Interviewer: The target is a bacterial antitoxin SocA-like Panacea domain-containing protein: MATVRDVATYLLVMQDEDAGERITNLKLQKLCYYAQGFNLALFGKPLFEERIEAWEHGPVVPMLYHSYKMHGWSGIPIPEHFDADALSPDERGVVDEVAEVYGQFSAWKLRDMTHAEPPWKDTERGEAISHHAMQAYFSQHIVPPPAAIS

The starting minibinder is: LKEEFLEAAERLREVRDDNTIAASKEARRLRRRLVELLAEIAEDGSLSLEEAEEIEEKLGEILREDPGAQIVFAGEGADARRRFDEYLEALRRR

Computed backbone of the complex, before any changes:
Amino acid sequence: MATVRDVATYLLVMQDEDAGERITNLKLQKLCYYAQGFNLALFGKPLFEERIEAWEHGPVVPMLYHSYKMHGWSGIPIPEHFDADALSPDERGVVDEVAEVYGQFSAWKLRDMTHAEPPWKDTERGEAISHHAMQAYFSQHIVPPPAAIS
Amino acid sequence: LKEEFLEAAERLREVRDDNTIAASKEARRLRRRLVELLAEIAEDGSLSLEEAEEIEEKLGEILREDPGAQIVFAGEGADARRRFDEYLEALRRR
Repeated sequence: MATVRDVATYLLVMQDEDAGERITNLKLQKLCYYAQGFNLALFGKPLFEERIEAWEHGPVVPMLYHSYKMHGWSGIPIPEHFDADALSPDERGVVDEVAEVYGQFSAWKLRDMTHAEPPWKDTERGEAISHHAMQAYFSQHIVPPPAAIS
Repeated sequence: LKEEFLEAAERLREVRDDNTIAASKEARRLRRRLVELLAEIAEDGSLSLEEAEEIEEKLGEILREDPGAQIVFAGEGADARRRFDEYLEALRRR
């Protein structure tokens, strides 16, 4: 079981220096949300235990938000160090593809996307987005292994 | 094309267990390369049934072993996967 800080540090370390735009605090919150959703869909258990709340501008992990608040609207620097063993290979695979697929969008585009999706949309503002809601929604966005299982 | 797919799949298996930034970036590239190759295989349509079944088996192994592949083939790779499945089904009906 990772922490949301482990996931966030990994996402920040994986930033492409040549992409020209760094991950902001707002974008980091959305990427962590999507990583949790896919992990629940794939494994039926959370990637991290920290709660995600439905704020006005989309899903937020409050503890993580406050950890990066000093950067305001600016990009978060790429960390110099991270614990290479903080995420398992399976967890890294999830976070990698979330970063690839959703990392291409701006923070406000991600916000708009989350506003249209049931987990945030059906959660009262300020309340926790349930693991059940995330699992149900994101299970429609994975491909289970087909015939080779037999 | 088949050999390229099988080589990329085996390389992905190798790098996903490597705990470095470079390996993680390579794994991301390889997942997209697999999508591209699967689409090219389905479009080309030159594989025998036995060869196409070998691709299907390898893809199944990847999907069981790599959660990232389950995400990619549900999104960016969904069309490639669907077209390959149709191609394979057509071969089986001959």

Designer: Every structure and every effect on binding here is a computed prediction, not a measurement.

Interviewer: The first variant is R31A, L63I and I71R. Binder R31 forms a salt bridge with target E97, L63 rests on the target's V143, P145 and P146, and loop residue I71 on its F38, L42, V94 and E97. What happens?

Designer: The predicted effect is strongly negative, and no reliable binding pose emerges. Putting a charge against a largely hydrophobic patch is a likely cost, though the mutations can't be separated. The starting design remains the parent, the best so far, on which each variant is built.

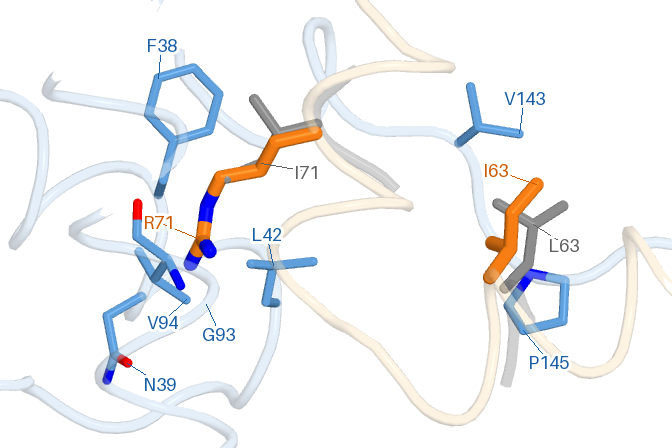
I71R and L63I on the parent's pose near target F38, L42, V143 and P145, with old side chains gray, new ones orange and target residues blue. Each close-up shows one of several predicted models, with close polar atoms joined by dashes; some don't hold up in repeat predictions, and the text doesn't count them.

Interviewer: Next come R31K, G60N and Q70I. Binder G60 grazes target P146, while Q70 lies against target L42 and V143, pairing backbones with the latter.

Designer: The effect is predicted to be negative, with the pose uncertain. Lysine keeps the charge but has less reach, and branched isoleucine may disturb the backbone pairing.

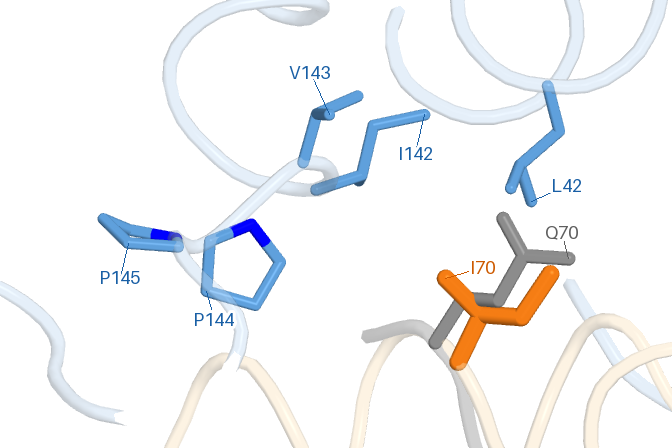
Q70I near target L42, V143 and P145.

Interviewer: What about N19L with R31V? N19, in a binder loop, touches target A84 and hydrogen-bonds to target D85.

Designer: The predicted effect is negative, with no dependable pose. Neither hydrophobic side chain can make the polar bond its predecessor does, which may explain it.

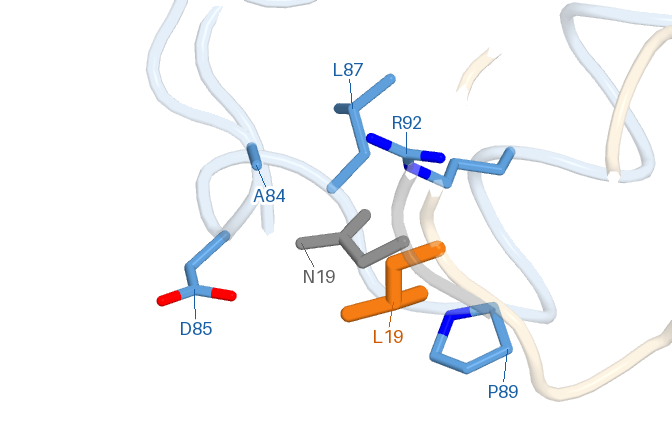
N19L near target A84, D85 and R92.

Interviewer: And R32V with P67L? Binder R32 pairs with target E100, and loop residue P67 sits against the target's F43 and D90.

Designer: A large negative effect is predicted, and the binder can't be placed reliably. Valine forfeits the salt bridge, and losing proline may loosen the loop.

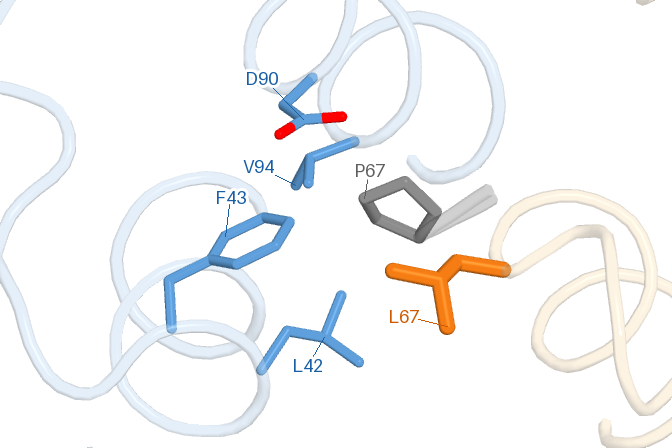
P67L near target L42, F43 and D90.

Interviewer: Now D17S, S24G and R32Y. Binder D17 brushes target P89 and R92. S24, in helix 2 with R32, hydrogen-bonds to target Y10 and touches target M14.

Designer: The predicted effect is negative, and the pose is unresolved. Glycine drops the hydroxyl and tends to weaken helices, while tyrosine offers no charge to target E100. Either could matter.

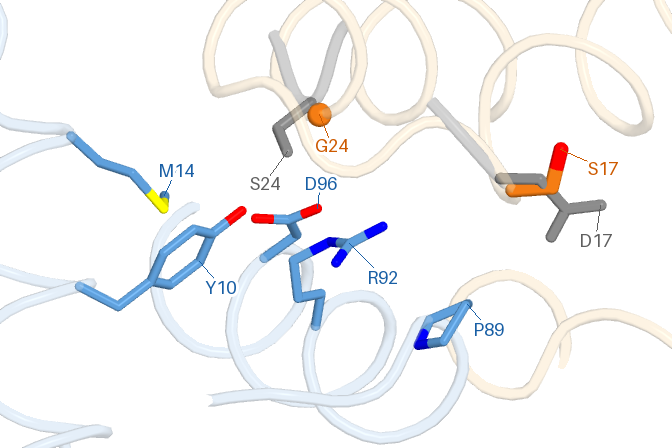
S24G and D17S near target Y10, M14, P89 and R92.

Interviewer: R28D, R31K and R32N all alter helix 2. R28 lies against target D96 and, like R32, bridges to target E100.

Designer: Together they have a negative predicted effect, with no trustworthy pose. This stretch of the target is acidic, so removing positive charges and adding a negative one probably turns attraction toward repulsion.

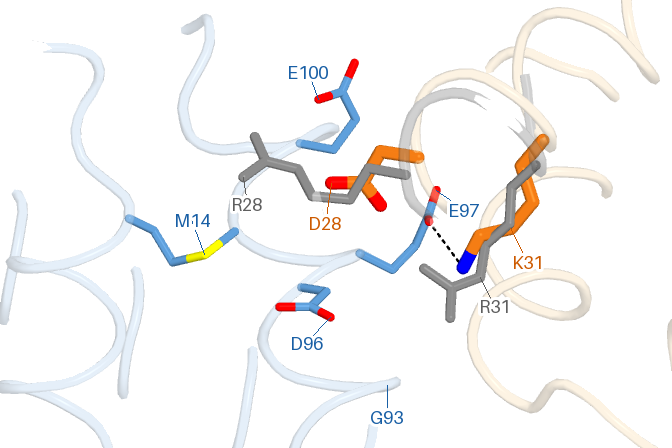
R28D and R31K near target D96, E97 and E100.

Interviewer: What about T20S, E54V and A69S? Binder T20 and A69 are in loops, E54 is in helix 3, and none steadily touches the target.

Designer: The predicted effect is positive, so this becomes the parent. The new residues make no steady contact either, although binder Q70 now reaches target P145. The contacts don't really explain the gain.

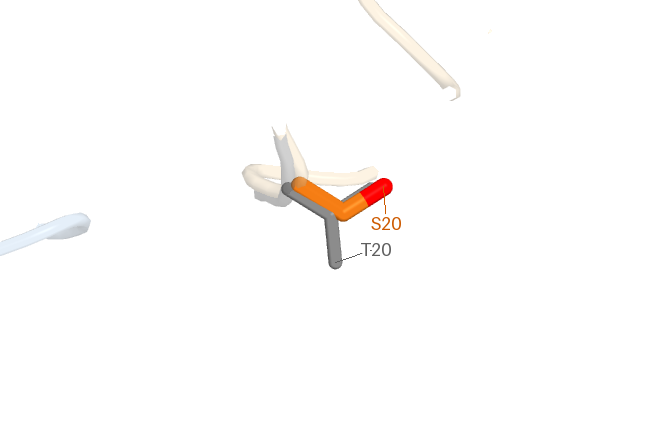
T20S, with no target residue close enough to be drawn.

Interviewer: Then L63G and A74V. In this parent, helix 3's L63 touches target V143, and loop residue A74 touches target H141 and I142.

Designer: The predicted effect is about neutral, so the parent stays. G63 only skims target P145, and V74 keeps target H141. Binder N19 and S24 gain hydrogen bonds to target R92, while P67 loses target D90. Gains and losses may cancel.

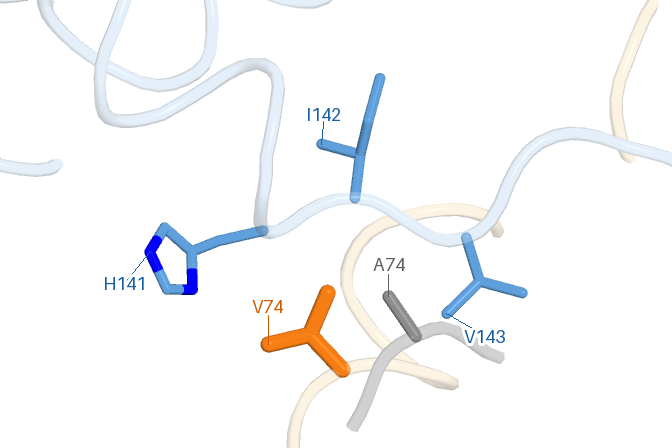
A74V near target H141, I142 and V143.

Interviewer: Suppose L63G comes with D17V, where the aspartate only brushes target P89 and R92?

Designer: Essentially no change is predicted, and neither mutation is kept. V17 settles against target P89, G63 again skims target P145, and binder R81 loses target V143. The leucine seems dispensable in both combinations.

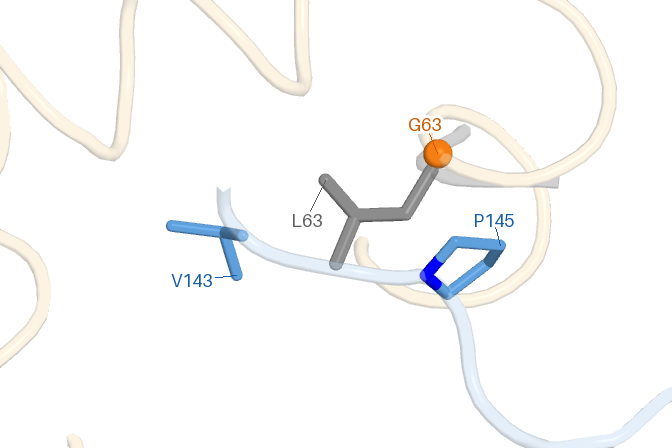
L63G near target V143 and P145.

Interviewer: P67D, I71M and V72T share a loop. P67 meets the target's L42, F43 and D90, I71 its patch around F38, and V72 its E97.

Designer: The predicted effect is negative, with no settled pose. Aspartate would bring like charge toward target D90, and the other two mutations change the shape and polarity of a loop that probably needs a close fit.

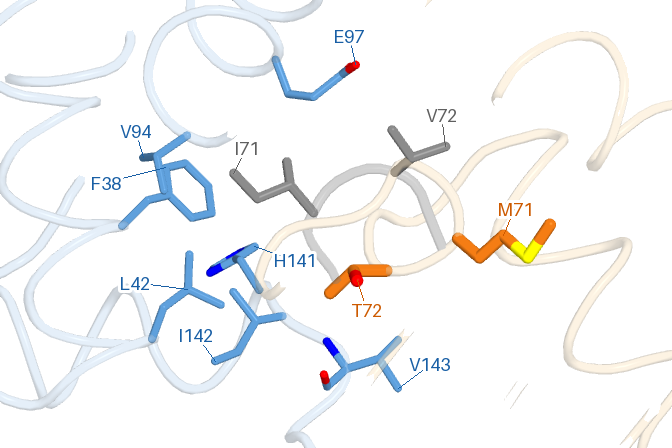
I71M and V72T on the parent's pose near target F38, L42, V94 and E97.

Interviewer: How about E36A and L63E? Binder E36, in helix 2, has no steady contact, and L63 lies on target V143.

Designer: This pair's predicted effect is negative. A36 stays clear of the target, and E63 only grazes its V143, P145 and P146. Binder Q70 and R81 both lose target V143, and Q70 also loses P145. Since glycine is tolerated at 63, I suspect the charge beside this nonpolar stretch, though E36A could contribute.

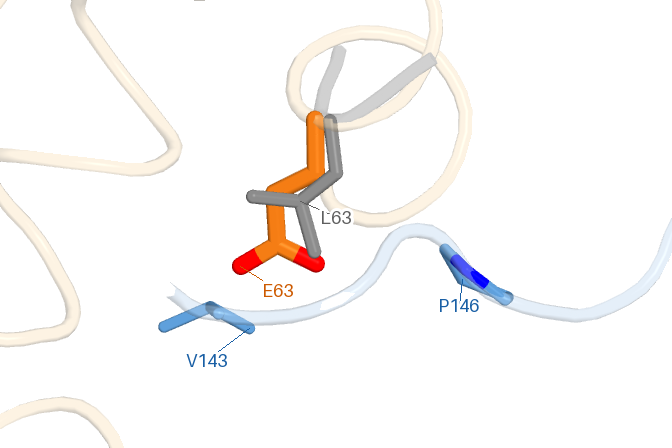
L63E near target V143 and P146.

Interviewer: Next are N19H, S24K and I71V, at the binder residues that meet the target's D85, Y10 and F38 patch, respectively.

Designer: The prediction is a strongly negative effect, without a credible pose. Histidine and lysine may crowd sites suited to smaller polar residues, and valine would cover less of the hydrophobic patch.

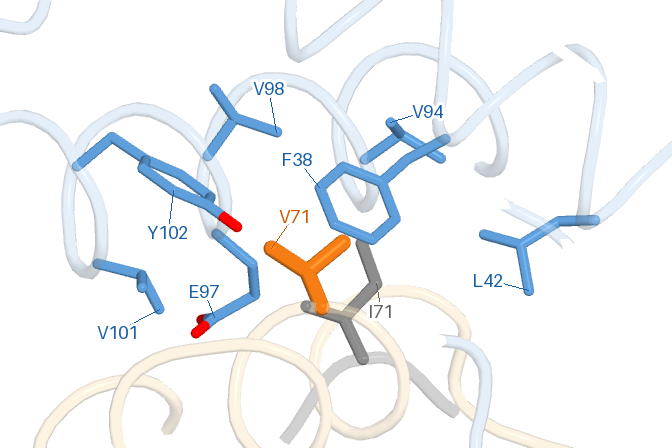
I71V near target F38, L42, V94 and E97.

Interviewer: And I21Q, S24D and A74V? I21, in helix 2, rests on target V13 and M14, S24 bonds to target Y10, and A74 touches target H141 and I142.

Designer: The predicted effect is large and negative, and no pose is convincing. A74V is tolerated alongside L63G, so suspicion falls on the other two, which put an amide and a charge against a mostly hydrophobic surface.

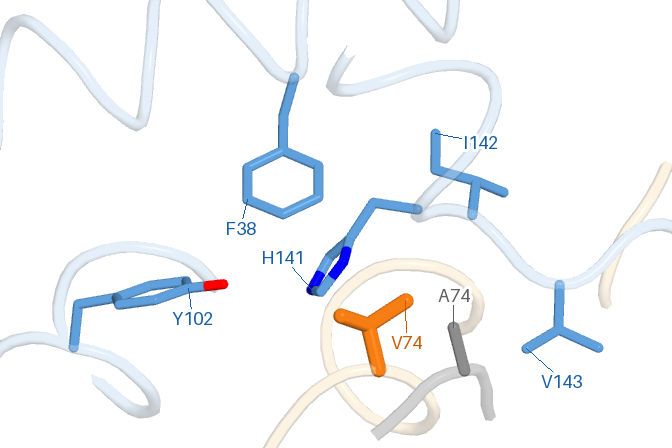
A74V near target H141, I142 and V143.

Interviewer: Now R16H, D44E and F73E. R16, in helix 1, forms a salt bridge with target D90. D44, in helix 2, has no steady contact, and loop residue F73 just brushes target V143.

Designer: The predicted effect is strongly positive, making this the new parent. E73 lies against target H141 and V143 and hydrogen-bonds to H141, including backbone to backbone. H16 only grazes target P89, and E44 makes no steady contact. Binder N19 gains a bond to target R92, and I21 and S24 settle on target Y10, though S24's hydrogen bond there and R28's bridge to target E100 disappear. Anchoring on H141 is the likeliest source of the gain, but no variant isolates it.

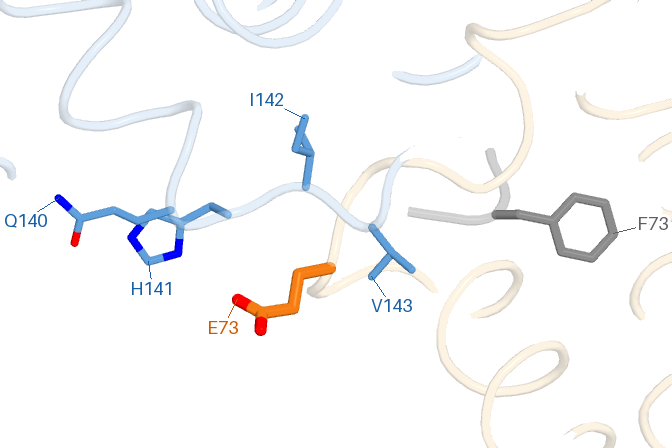
F73E near target H141 and V143, with the old binder laid onto the new pose.

Interviewer: What of R32K, R64W and R81Y? Binder R32 bridges to target E100. R64 in helix 3 hydrogen-bonds to the backbone of target A147, and R81 in helix 4 to that of target V143 and P144.

Designer: A strongly negative effect is predicted, with no reliable pose. Arginine is a long, flexible donor for backbone carbonyls, and rigid aromatic rings probably can't reproduce those bonds.

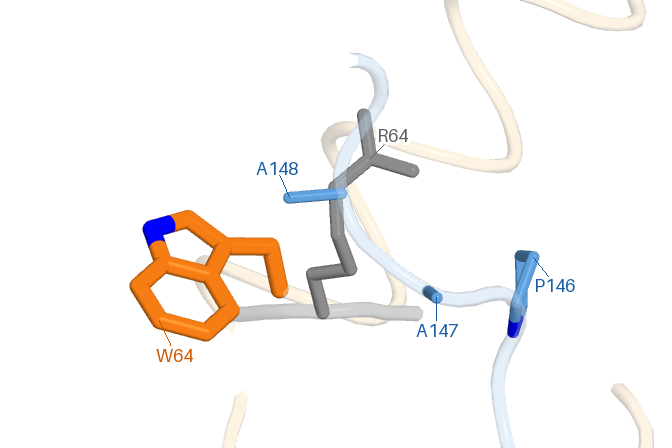
R64W on the parent's pose near target P146, A147 and A148.

Interviewer: Then H16R and A74G. Binder H16 grazes target P89, and A74 has no steady contact in this parent.

Designer: The effect is predicted to be positive, and both mutations carry forward. R16 regains its salt bridge to target D90, rests on target P89 and bonds to its backbone. G74 makes no steady contact. Binder N19 adds a bond to target A84 and I71 gains target L42, although E73 loses target V143 and E76 nears the like-charged target E100. Arginine's reach and charge plausibly help, and glycine may also relax the loop.

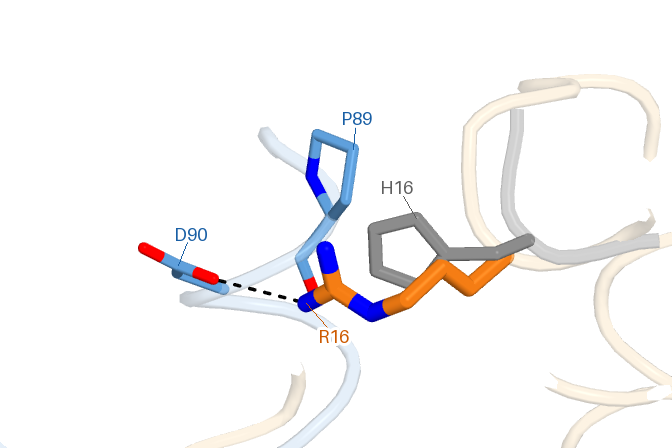
H16R near target P89 and D90.

Interviewer: How do N19I, I71M and A78I fare? Binder N19 now bonds to the target's A84, D85 and R92. I71 covers its F38 and L42 and makes backbone bonds to its E97 and V143. A78, in helix 4, touches V143 too.

Designer: Their predicted effect is strongly negative, leaving the pose undetermined. Isoleucine can't supply asparagine's side-chain bonds and may be too bulky at 78, while methionine may fit the patch less well.

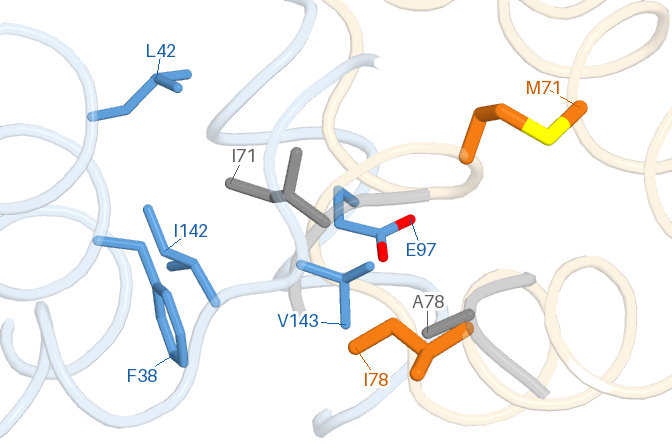
I71M and A78I on the parent's pose near target F38, L42 and V143.

Interviewer: And L63A, E73L and G75M? Binder L63 rests on target P145 and P146, E73 bonds to target H141, and loop residue G75 skims target V101.

Designer: The predicted effect is strongly negative, and the pose shifts. A63 keeps only target P145, L73 trades the H141 bonds for contact with target V143, and M75 lies against target F38 and H141. Helix 2 recovers some contacts, but binder R16 loses target P89 and N19 its bond to target A84. Losing the glutamate anchor, perhaps with crowding by methionine, is the likely cause.

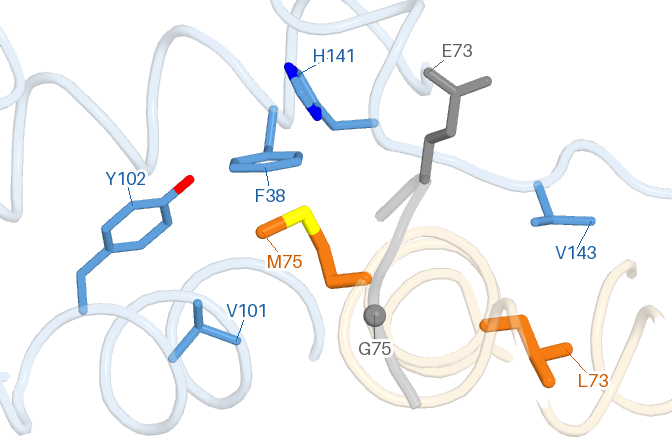
E73L and G75M near target F38, H141 and V143, with the old binder laid onto the new pose.

Interviewer: Which design comes out best overall?

Designer: The one carrying T20S, D44E, E54V, A69S, F73E and A74G, with R16 restored. It is predicted to bind far better than the start, with a confidently modelled interface.

Its sequence is: LKEEFLEAAERLREVRDDNSIAASKEARRLRRRLVELLAEIAEEGSLSLEEAEVIEEKLGEILREDPGSQIVEGGEGADARRRFDEYLEALRRR

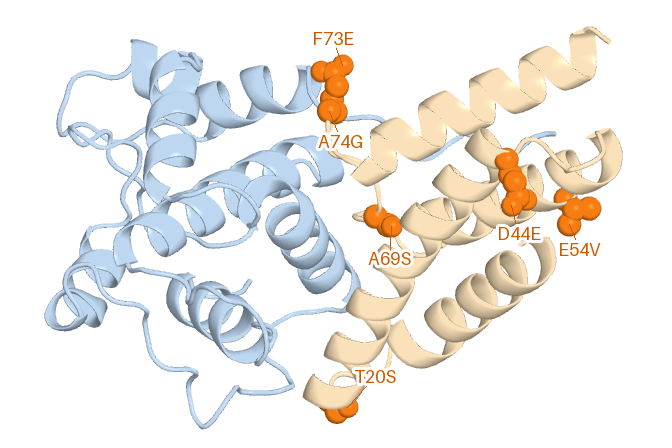
The final complex, with the target pale blue, the binder pale orange and side chains that differ from the start as orange spheres.

Interviewer: So what does this target want from a binder?

Designer: Mutations always come in groups here, so single positions are judged by inference. The predictions favor binder I71 and V72 against the target's hydrophobic surface around F38, P67 against its F43, and I21 against its Y10, V13, M14 and F82. They favor compact polar residues at binder 19 and 24, near target D85 and R92, and glutamate at 73, bonding to target H141.

They also favor binder arginines: R16 facing target D90, R28 and R31 facing target D96, R32 facing target E100, and R64 and R81 reaching the backbone of the target's proline-rich tail. Binder 63 tolerates glycine, and 74 does well small.

The predictions disfavor charges against the nonpolar patches, acids facing the acidic helix, reshaping I71, and trading well-placed hydrogen bonds for hydrophobic bulk.